Q: The target is an exosome protein from Nanoarchaeota: MRVSEVKLSVIVHEGEDYNKIKEKVLDLLEGIDKEKVDIIENRGEGIVSSNLIYISVKIKKKEHIHTFFRNLIKRGLDIDRFLDEMNFDEDYNIYVRLDKSYLLEKDKVFPLYGDDVFHLKISIDGYGKDKEKVRDFFERYLKEVSNL

The starting antibody Fv, numbered sequentially along each chain, is: VH: EVKLHQSGAELVNPGASVKISCKAPGYTFTSRRIEWVKQRPGHGLEWIGEISLRSGKTNYNEKFKDKATFTADTSSNTAYMQLSSLTSDDSAVYYCAKNRFAYWGQGTTVTVSS VL: DIELTQSPSSMYASLGERVTITCKASQDRRTTINWFQQKPGKSPKTLIYHTDKLMDGVPSRFSGSGSGQDYSLIISSLEFEDMGIYYCLQFGPYSNTFGGGTKLELK

Where do they meet?

A: The heavy chain faces the target's Asp78 and helical Asp80, Arg81, Asp84 and Glu85. The light chain covers target Asp99, Tyr102 and the loop from Phe110 to Asp116. All structures and outcomes here are computed, not measured.

Q: Heavy-chain Ser52 hydrogen-bonds to target Asp80; light-chain Arg30 pairs with target Asp116. Does heavy-chain p.Ser52Lys/light-chain p.Arg30Lys tend to improve or spoil binding?

A: It is predicted to spoil it badly, leaving no reliable pose. Lysine may be too long for the serine's place, though either change could be responsible.

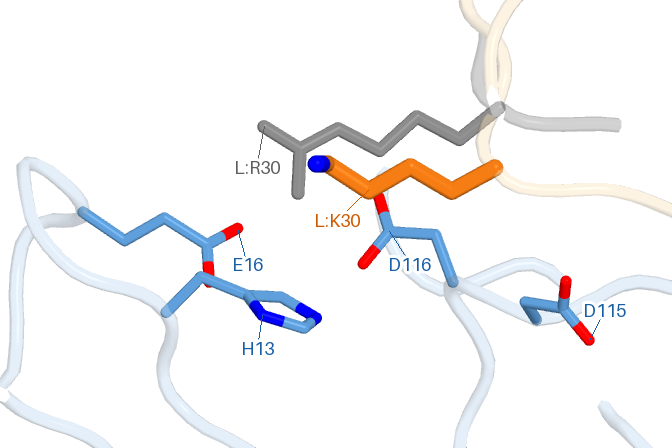
Light-chain p.Arg30Lys near target Asp115 and Asp116, with the old side chain gray, the new orange and target residues blue. Throughout, dashed lines are the polar contacts of just the one model drawn; the text goes by what most predictions agree on, which may be fewer bonds.

Q: Heavy-chain Glu50 forms a salt bridge with target Arg81; light-chain Pro93 rests on target Tyr102 and Phe110. True or false: heavy-chain p.Glu50Tyr/light-chain p.Pro93Leu changes binding very little.

A: False; predicted binding deteriorates sharply, and the antibody cannot be confidently placed. Losing a countercharge and a rigid ring could each hurt.

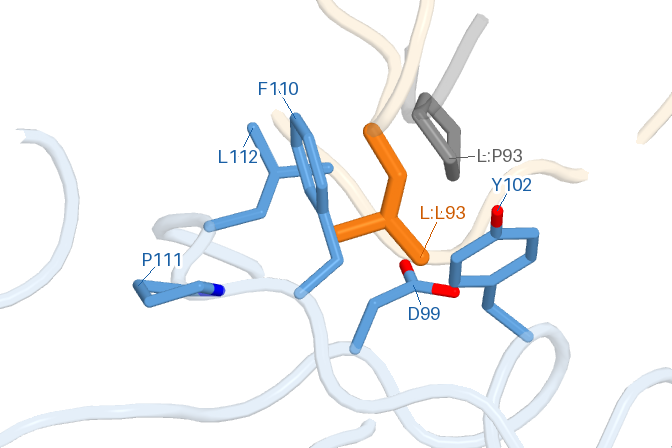
Light-chain p.Pro93Leu overlaid on the earlier pose, near target Tyr102 and Phe110.

Q: Heavy-chain Arg33 bridges target Asp84 and Glu85 beside Arg81; light-chain Thr32 touches target Tyr113. Explain what heavy-chain p.Arg33Tyr/light-chain p.Thr32Pro does.

A: It enhances predicted binding and replaces the start as the incumbent. The tyrosine hydrogen-bonds to target Asp78 and lies against Asp80 and Arg81, while the proline meets target Gly114. Heavy-chain Arg32 takes over a salt bridge to target Asp80 from heavy-chain Arg54. Relieving repulsion with target Arg81 plausibly helps.

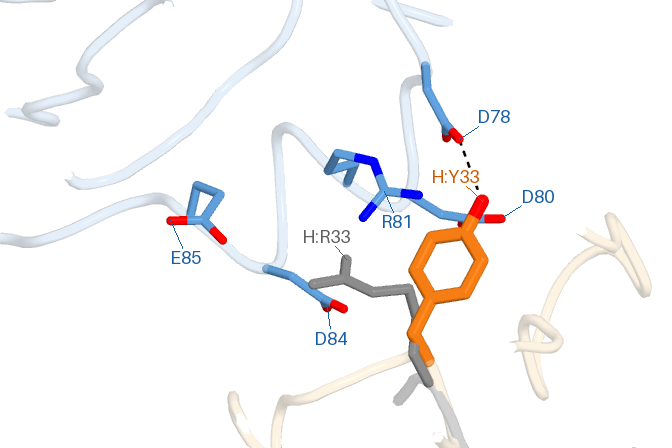
Heavy-chain p.Arg33Tyr near target Asp78, Asp80 and Arg81.

Q: Light-chain Arg30 pairs with target Asp116, and light-chain Pro93 touches target Asp99, Tyr102 and Phe110. What does light-chain p.Arg30Ser/p.Pro93Asn do to the complex's strength?

A: It weakens it greatly in the prediction, with no dependable pose. Small polar residues probably cannot replace the charge and ring packing.

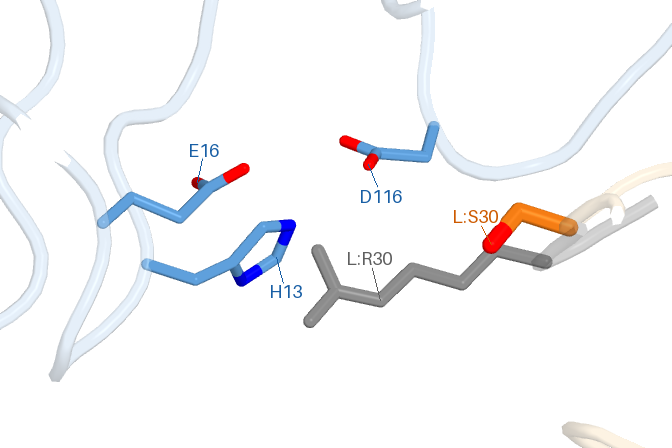
Light-chain p.Arg30Ser overlaid on the earlier pose, near target Asp116.

Q: Light-chain Gly92 grazes target Phe110 and Leu112, and light-chain Arg30 still bridges target Asp116. Does light-chain p.Arg30Lys/p.Gly92Phe outperform the incumbent?

A: It does, as modelled, and becomes the incumbent. The lysine touches target Asp116 without the salt bridge and makes a backbone-to-backbone hydrogen bond with Asp115. The phenylalanine only brushes target Leu112, so the contacts hardly explain the gain.

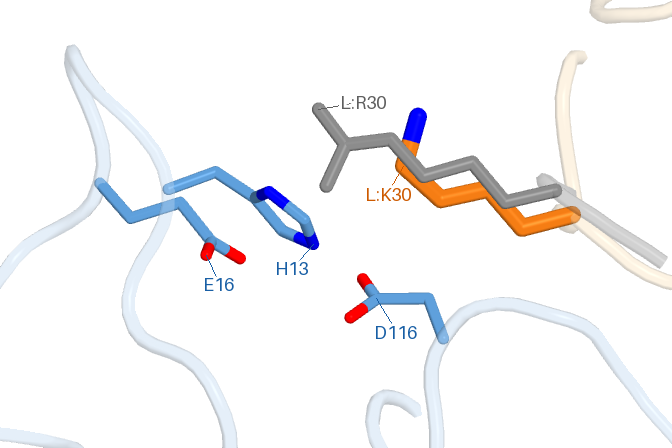
Light-chain p.Arg30Lys near target Glu16 and Asp116.

Q: Light-chain Lys30 holds target Asp115 and Asp116; light-chain Tyr94 lies against target Tyr102 and Phe110. Does light-chain p.Lys30Asn/p.Tyr94Gln improve or spoil binding?

A: It is expected to spoil it. The asparagine skims target Gly114 and Asp115, and the glutamine keeps only Phe110. This acidic loop may prefer a long, positive partner.

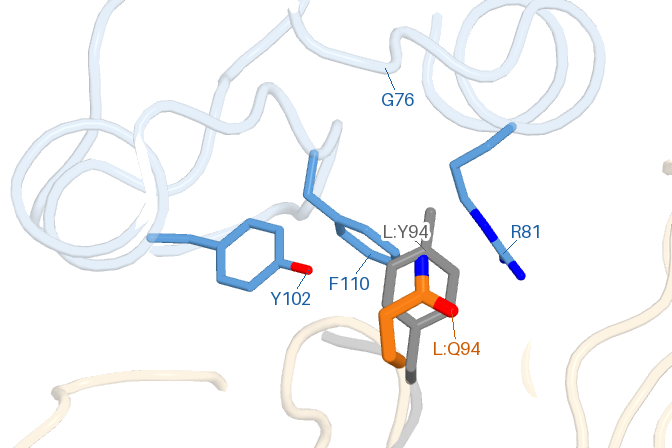
Light-chain p.Tyr94Gln near target Tyr102 and Phe110.

Q: Heavy-chain Ser31 grazes target Asp84; heavy-chain Tyr33 spans target Asp78, Asp80 and Arg81. True or false: heavy-chain p.Ser31Lys/p.Tyr33Arg matters little.

A: False; computed binding deteriorates greatly. The lysine adds no firm contact. The arginine regains salt bridges to target Asp84 and Glu85 but sits by Arg81 again, and heavy-chain Arg32 releases target Asp80 and Leu83. Those costs seem to outweigh the bridges.

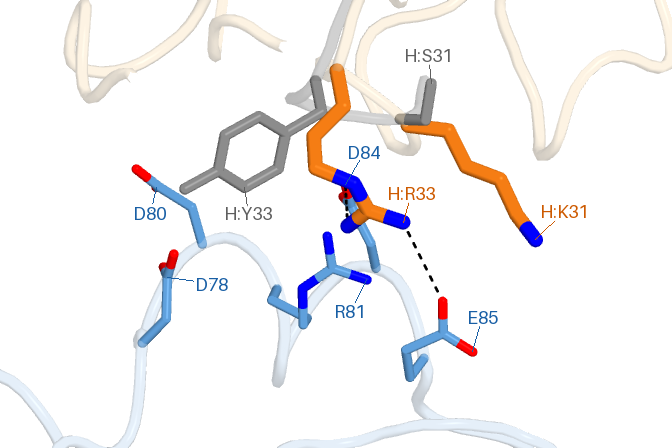
Heavy-chain p.Ser31Lys/p.Tyr33Arg near target Arg81, Asp84 and Glu85.

Q: Light-chain Arg29 pairs with target Asp99; light-chain Phe92 brushes target Leu112. Explain the effect of light-chain p.Arg29Trp/p.Phe92Val.

A: It severely impairs predicted binding. The pose shifts, the tryptophan merely grazes target Lys106, and the valine finds no lasting contact. The lost salt bridge may have been an anchor.

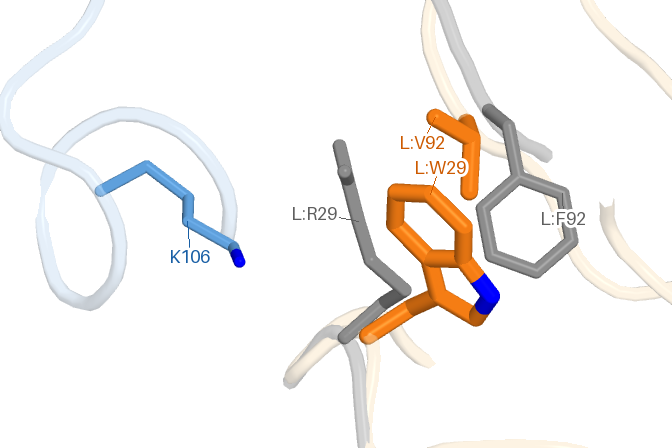
Light-chain p.Arg29Trp/p.Phe92Val near target Lys106, with the old binder overlaid on the new pose.

Q: Heavy-chain Phe29 just reaches target Arg135, while light-chain Arg29 bridges target Asp99. What does heavy-chain p.Phe29Tyr/light-chain p.Arg29Gln do to the complex?

A: It weakens the modelled complex. The antibody again sits differently, with the tyrosine's backbone bonding to target Asn87 and the glutamine skimming target Lys106. Both mutants lacking light-chain Arg29 move, suggesting its charge helps position the antibody.

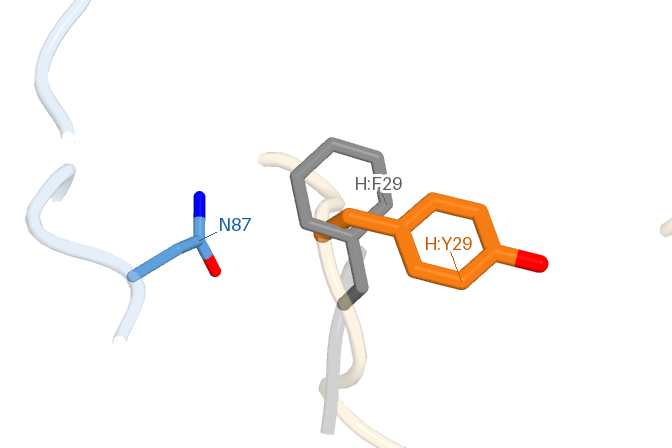
Heavy-chain p.Phe29Tyr near target Asn87, with the old binder overlaid on the new pose.

Q: Heavy-chain Tyr33 bonds to target Asp78; light-chain Tyr94 touches target Tyr102 and Phe110. Is it correct that heavy-chain p.Tyr33Arg/light-chain p.Tyr94Gly beats the incumbent?

A: Incorrect; it is predicted to underperform by far. The arginine bridges target Asp84 but crowds Arg81, heavy-chain Arg32 again loses target Asp80, and the glycine scarcely reaches target Phe110. Repulsion and lost packing probably both contribute.

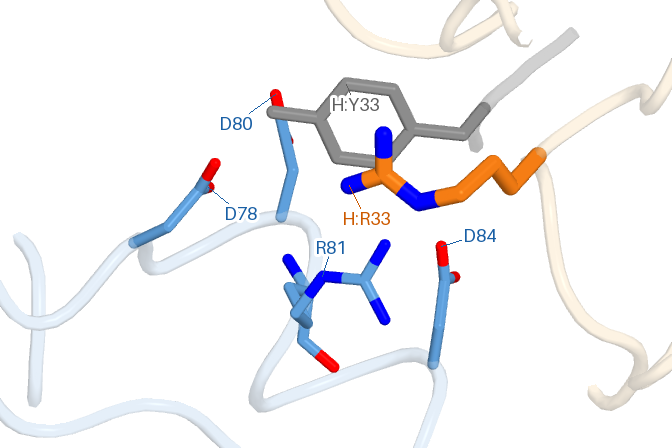
Heavy-chain p.Tyr33Arg near target Arg81 and Asp84.

Q: Heavy-chain Ser52 bonds to target Asp80; light-chain Pro93 nestles among target Asp99, Tyr102, Phe110 and Leu112. Does heavy-chain p.Ser52Arg/light-chain p.Pro93Thr help or harm binding?

A: It harms predicted binding greatly, and no trustworthy pose emerges. Arginine may not fit, and threonine lacks the ring that seems to suit this largely hydrophobic patch.

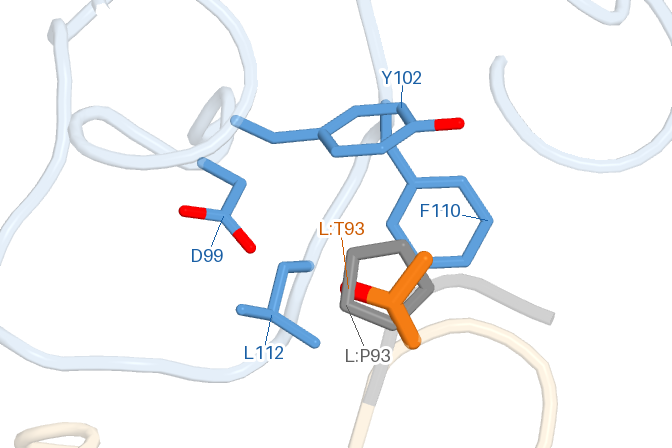
Light-chain p.Pro93Thr near target Tyr102, Phe110 and Leu112.

Q: Light-chain Phe91 leans on target Leu112, and heavy-chain Ser52 on target Asp80. True or false: heavy-chain p.Ser52Arg/light-chain p.Phe91Leu makes little difference.

A: False; expected binding falls steeply, again without a convincing pose. Long, positive replacements for this serine keep faring badly, suggesting that fit outweighs charge, although each comes with another change.

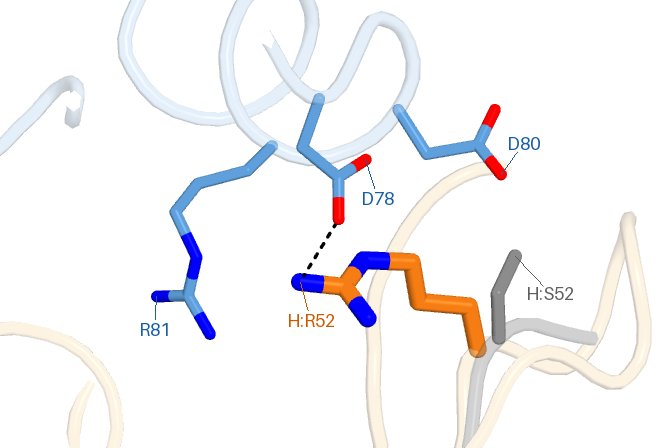
Heavy-chain p.Ser52Arg near target Asp78, Asp80 and Arg81.

Q: Heavy-chain Arg32 bridges target Asp80 and Glu139, and its backbone bonds to Asp84; heavy-chain Arg54 grazes target Asp80. Explain what heavy-chain p.Arg32Pro/p.Arg54Tyr does.

A: It heavily impairs modelled binding. In an altered pose, the proline touches target Asp84 and the tyrosine hydrogen-bonds to target Arg135. Proline has neither a charge nor a backbone NH, which probably accounts for much of the loss.

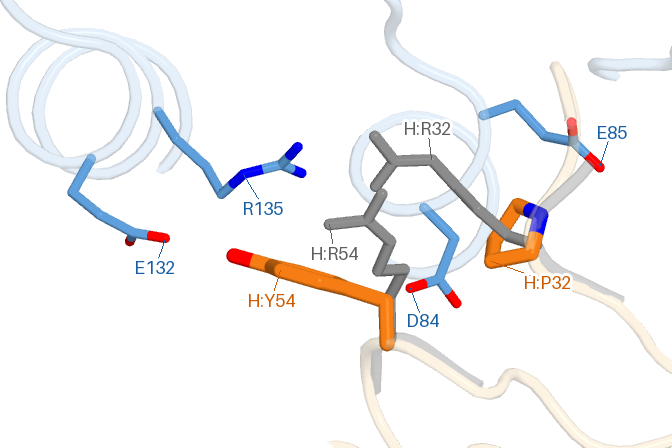
Heavy-chain p.Arg32Pro/p.Arg54Tyr near target Asp84 and Arg135, with the old binder overlaid on the new pose.

Q: Heavy-chain Ser55 hydrogen-bonds to target Asp80, which heavy-chain Arg54 only skims. What does heavy-chain p.Arg54Lys/p.Ser55Gly do to the complex's strength?

A: Nothing notable is predicted, so the incumbent stays. The lysine also skims target Asp80, and the glycine bonds to it through its backbone, apparently standing in for the hydroxyl.

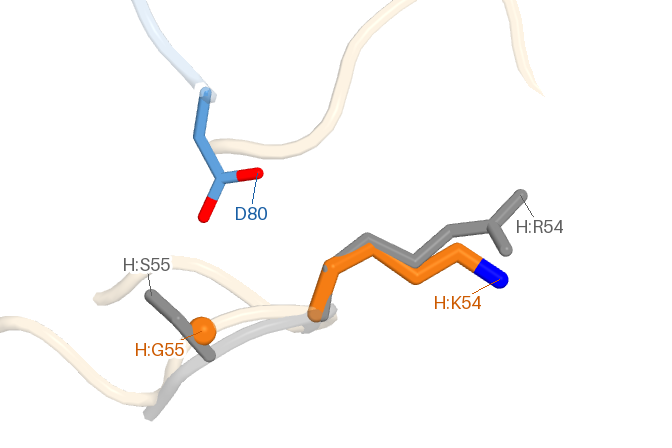
Heavy-chain p.Arg54Lys/p.Ser55Gly near target Asp80.

Q: Heavy-chain Phe29 grazes target Arg135; light-chain Tyr94 touches target Tyr102 and Phe110. Does heavy-chain p.Phe29Tyr/light-chain p.Tyr94Leu outperform the incumbent?

A: Yes, in the prediction, and it takes over. The new tyrosine presses against target Arg135 and hydrogen-bonds to it, while the leucine keeps a hydrophobic contact with target Phe110. Either could help. The same tyrosine change appears in the weaker mutant with light-chain p.Arg29Gln, which points to the glutamine as the problem there.

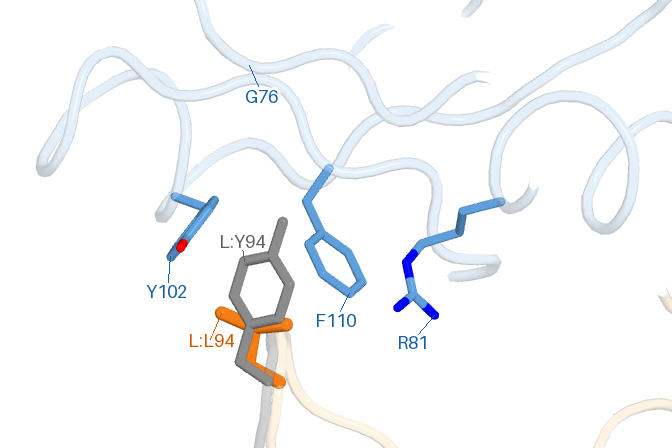
Light-chain p.Tyr94Leu near target Tyr102 and Phe110.

Q: Which design is best overall?

A: That last mutant, predicted to bind far better than the start. It carries heavy-chain p.Phe29Tyr/p.Arg33Tyr and light-chain p.Arg30Lys/p.Thr32Pro/p.Gly92Phe/p.Tyr94Leu: VH: EVKLHQSGAELVNPGASVKISCKAPGYTYTSRYIEWVKQRPGHGLEWIGEISLRSGKTNYNEKFKDKATFTADTSSNTAYMQLSSLTSDDSAVYYCAKNRFAYWGQGTTVTVSS VL: DIELTQSPSSMYASLGERVTITCKASQDRKTPINWFQQKPGKSPKTLIYHTDKLMDGVPSRFSGSGSGQDYSLIISSLEFEDMGIYYCLQFFPLSNTFGGGTKLELK

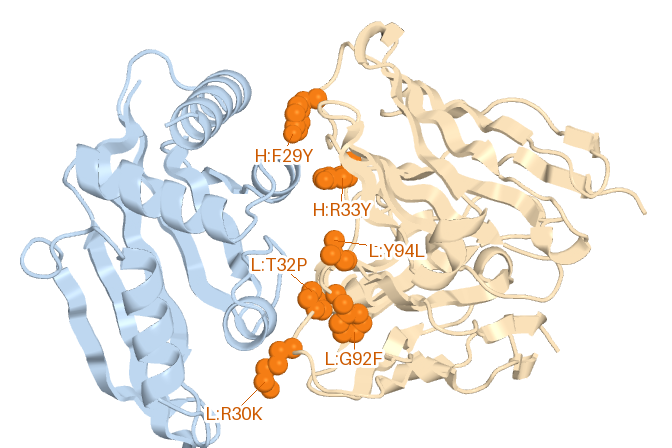
The final complex, target pale blue and binder pale orange, with side chains that differ from the start as orange spheres.

Q: What does this target want from a binder?

A: The predictions favor selectively placed charges: heavy-chain Arg32, Lys57 and Arg100 and light-chain Arg29 and Lys30 facing the target's acidic residues, and heavy-chain Glu50 facing target Arg81. They favor neutral heavy-chain Tyr33 beside that arginine, small heavy-chain Ser52 at target Asp80, and heavy-chain Tyr29 at target Arg135. Around target Phe110 and Leu112, they favor nonpolar light-chain Phe91, Pro93 and Leu94.

Since the changes come in pairs, individual credit is inferred. Still, the predictions argue against arginine at heavy-chain 33, long positive side chains at heavy-chain 52, and giving up heavy-chain Arg32, light-chain Arg29 or light-chain Pro93.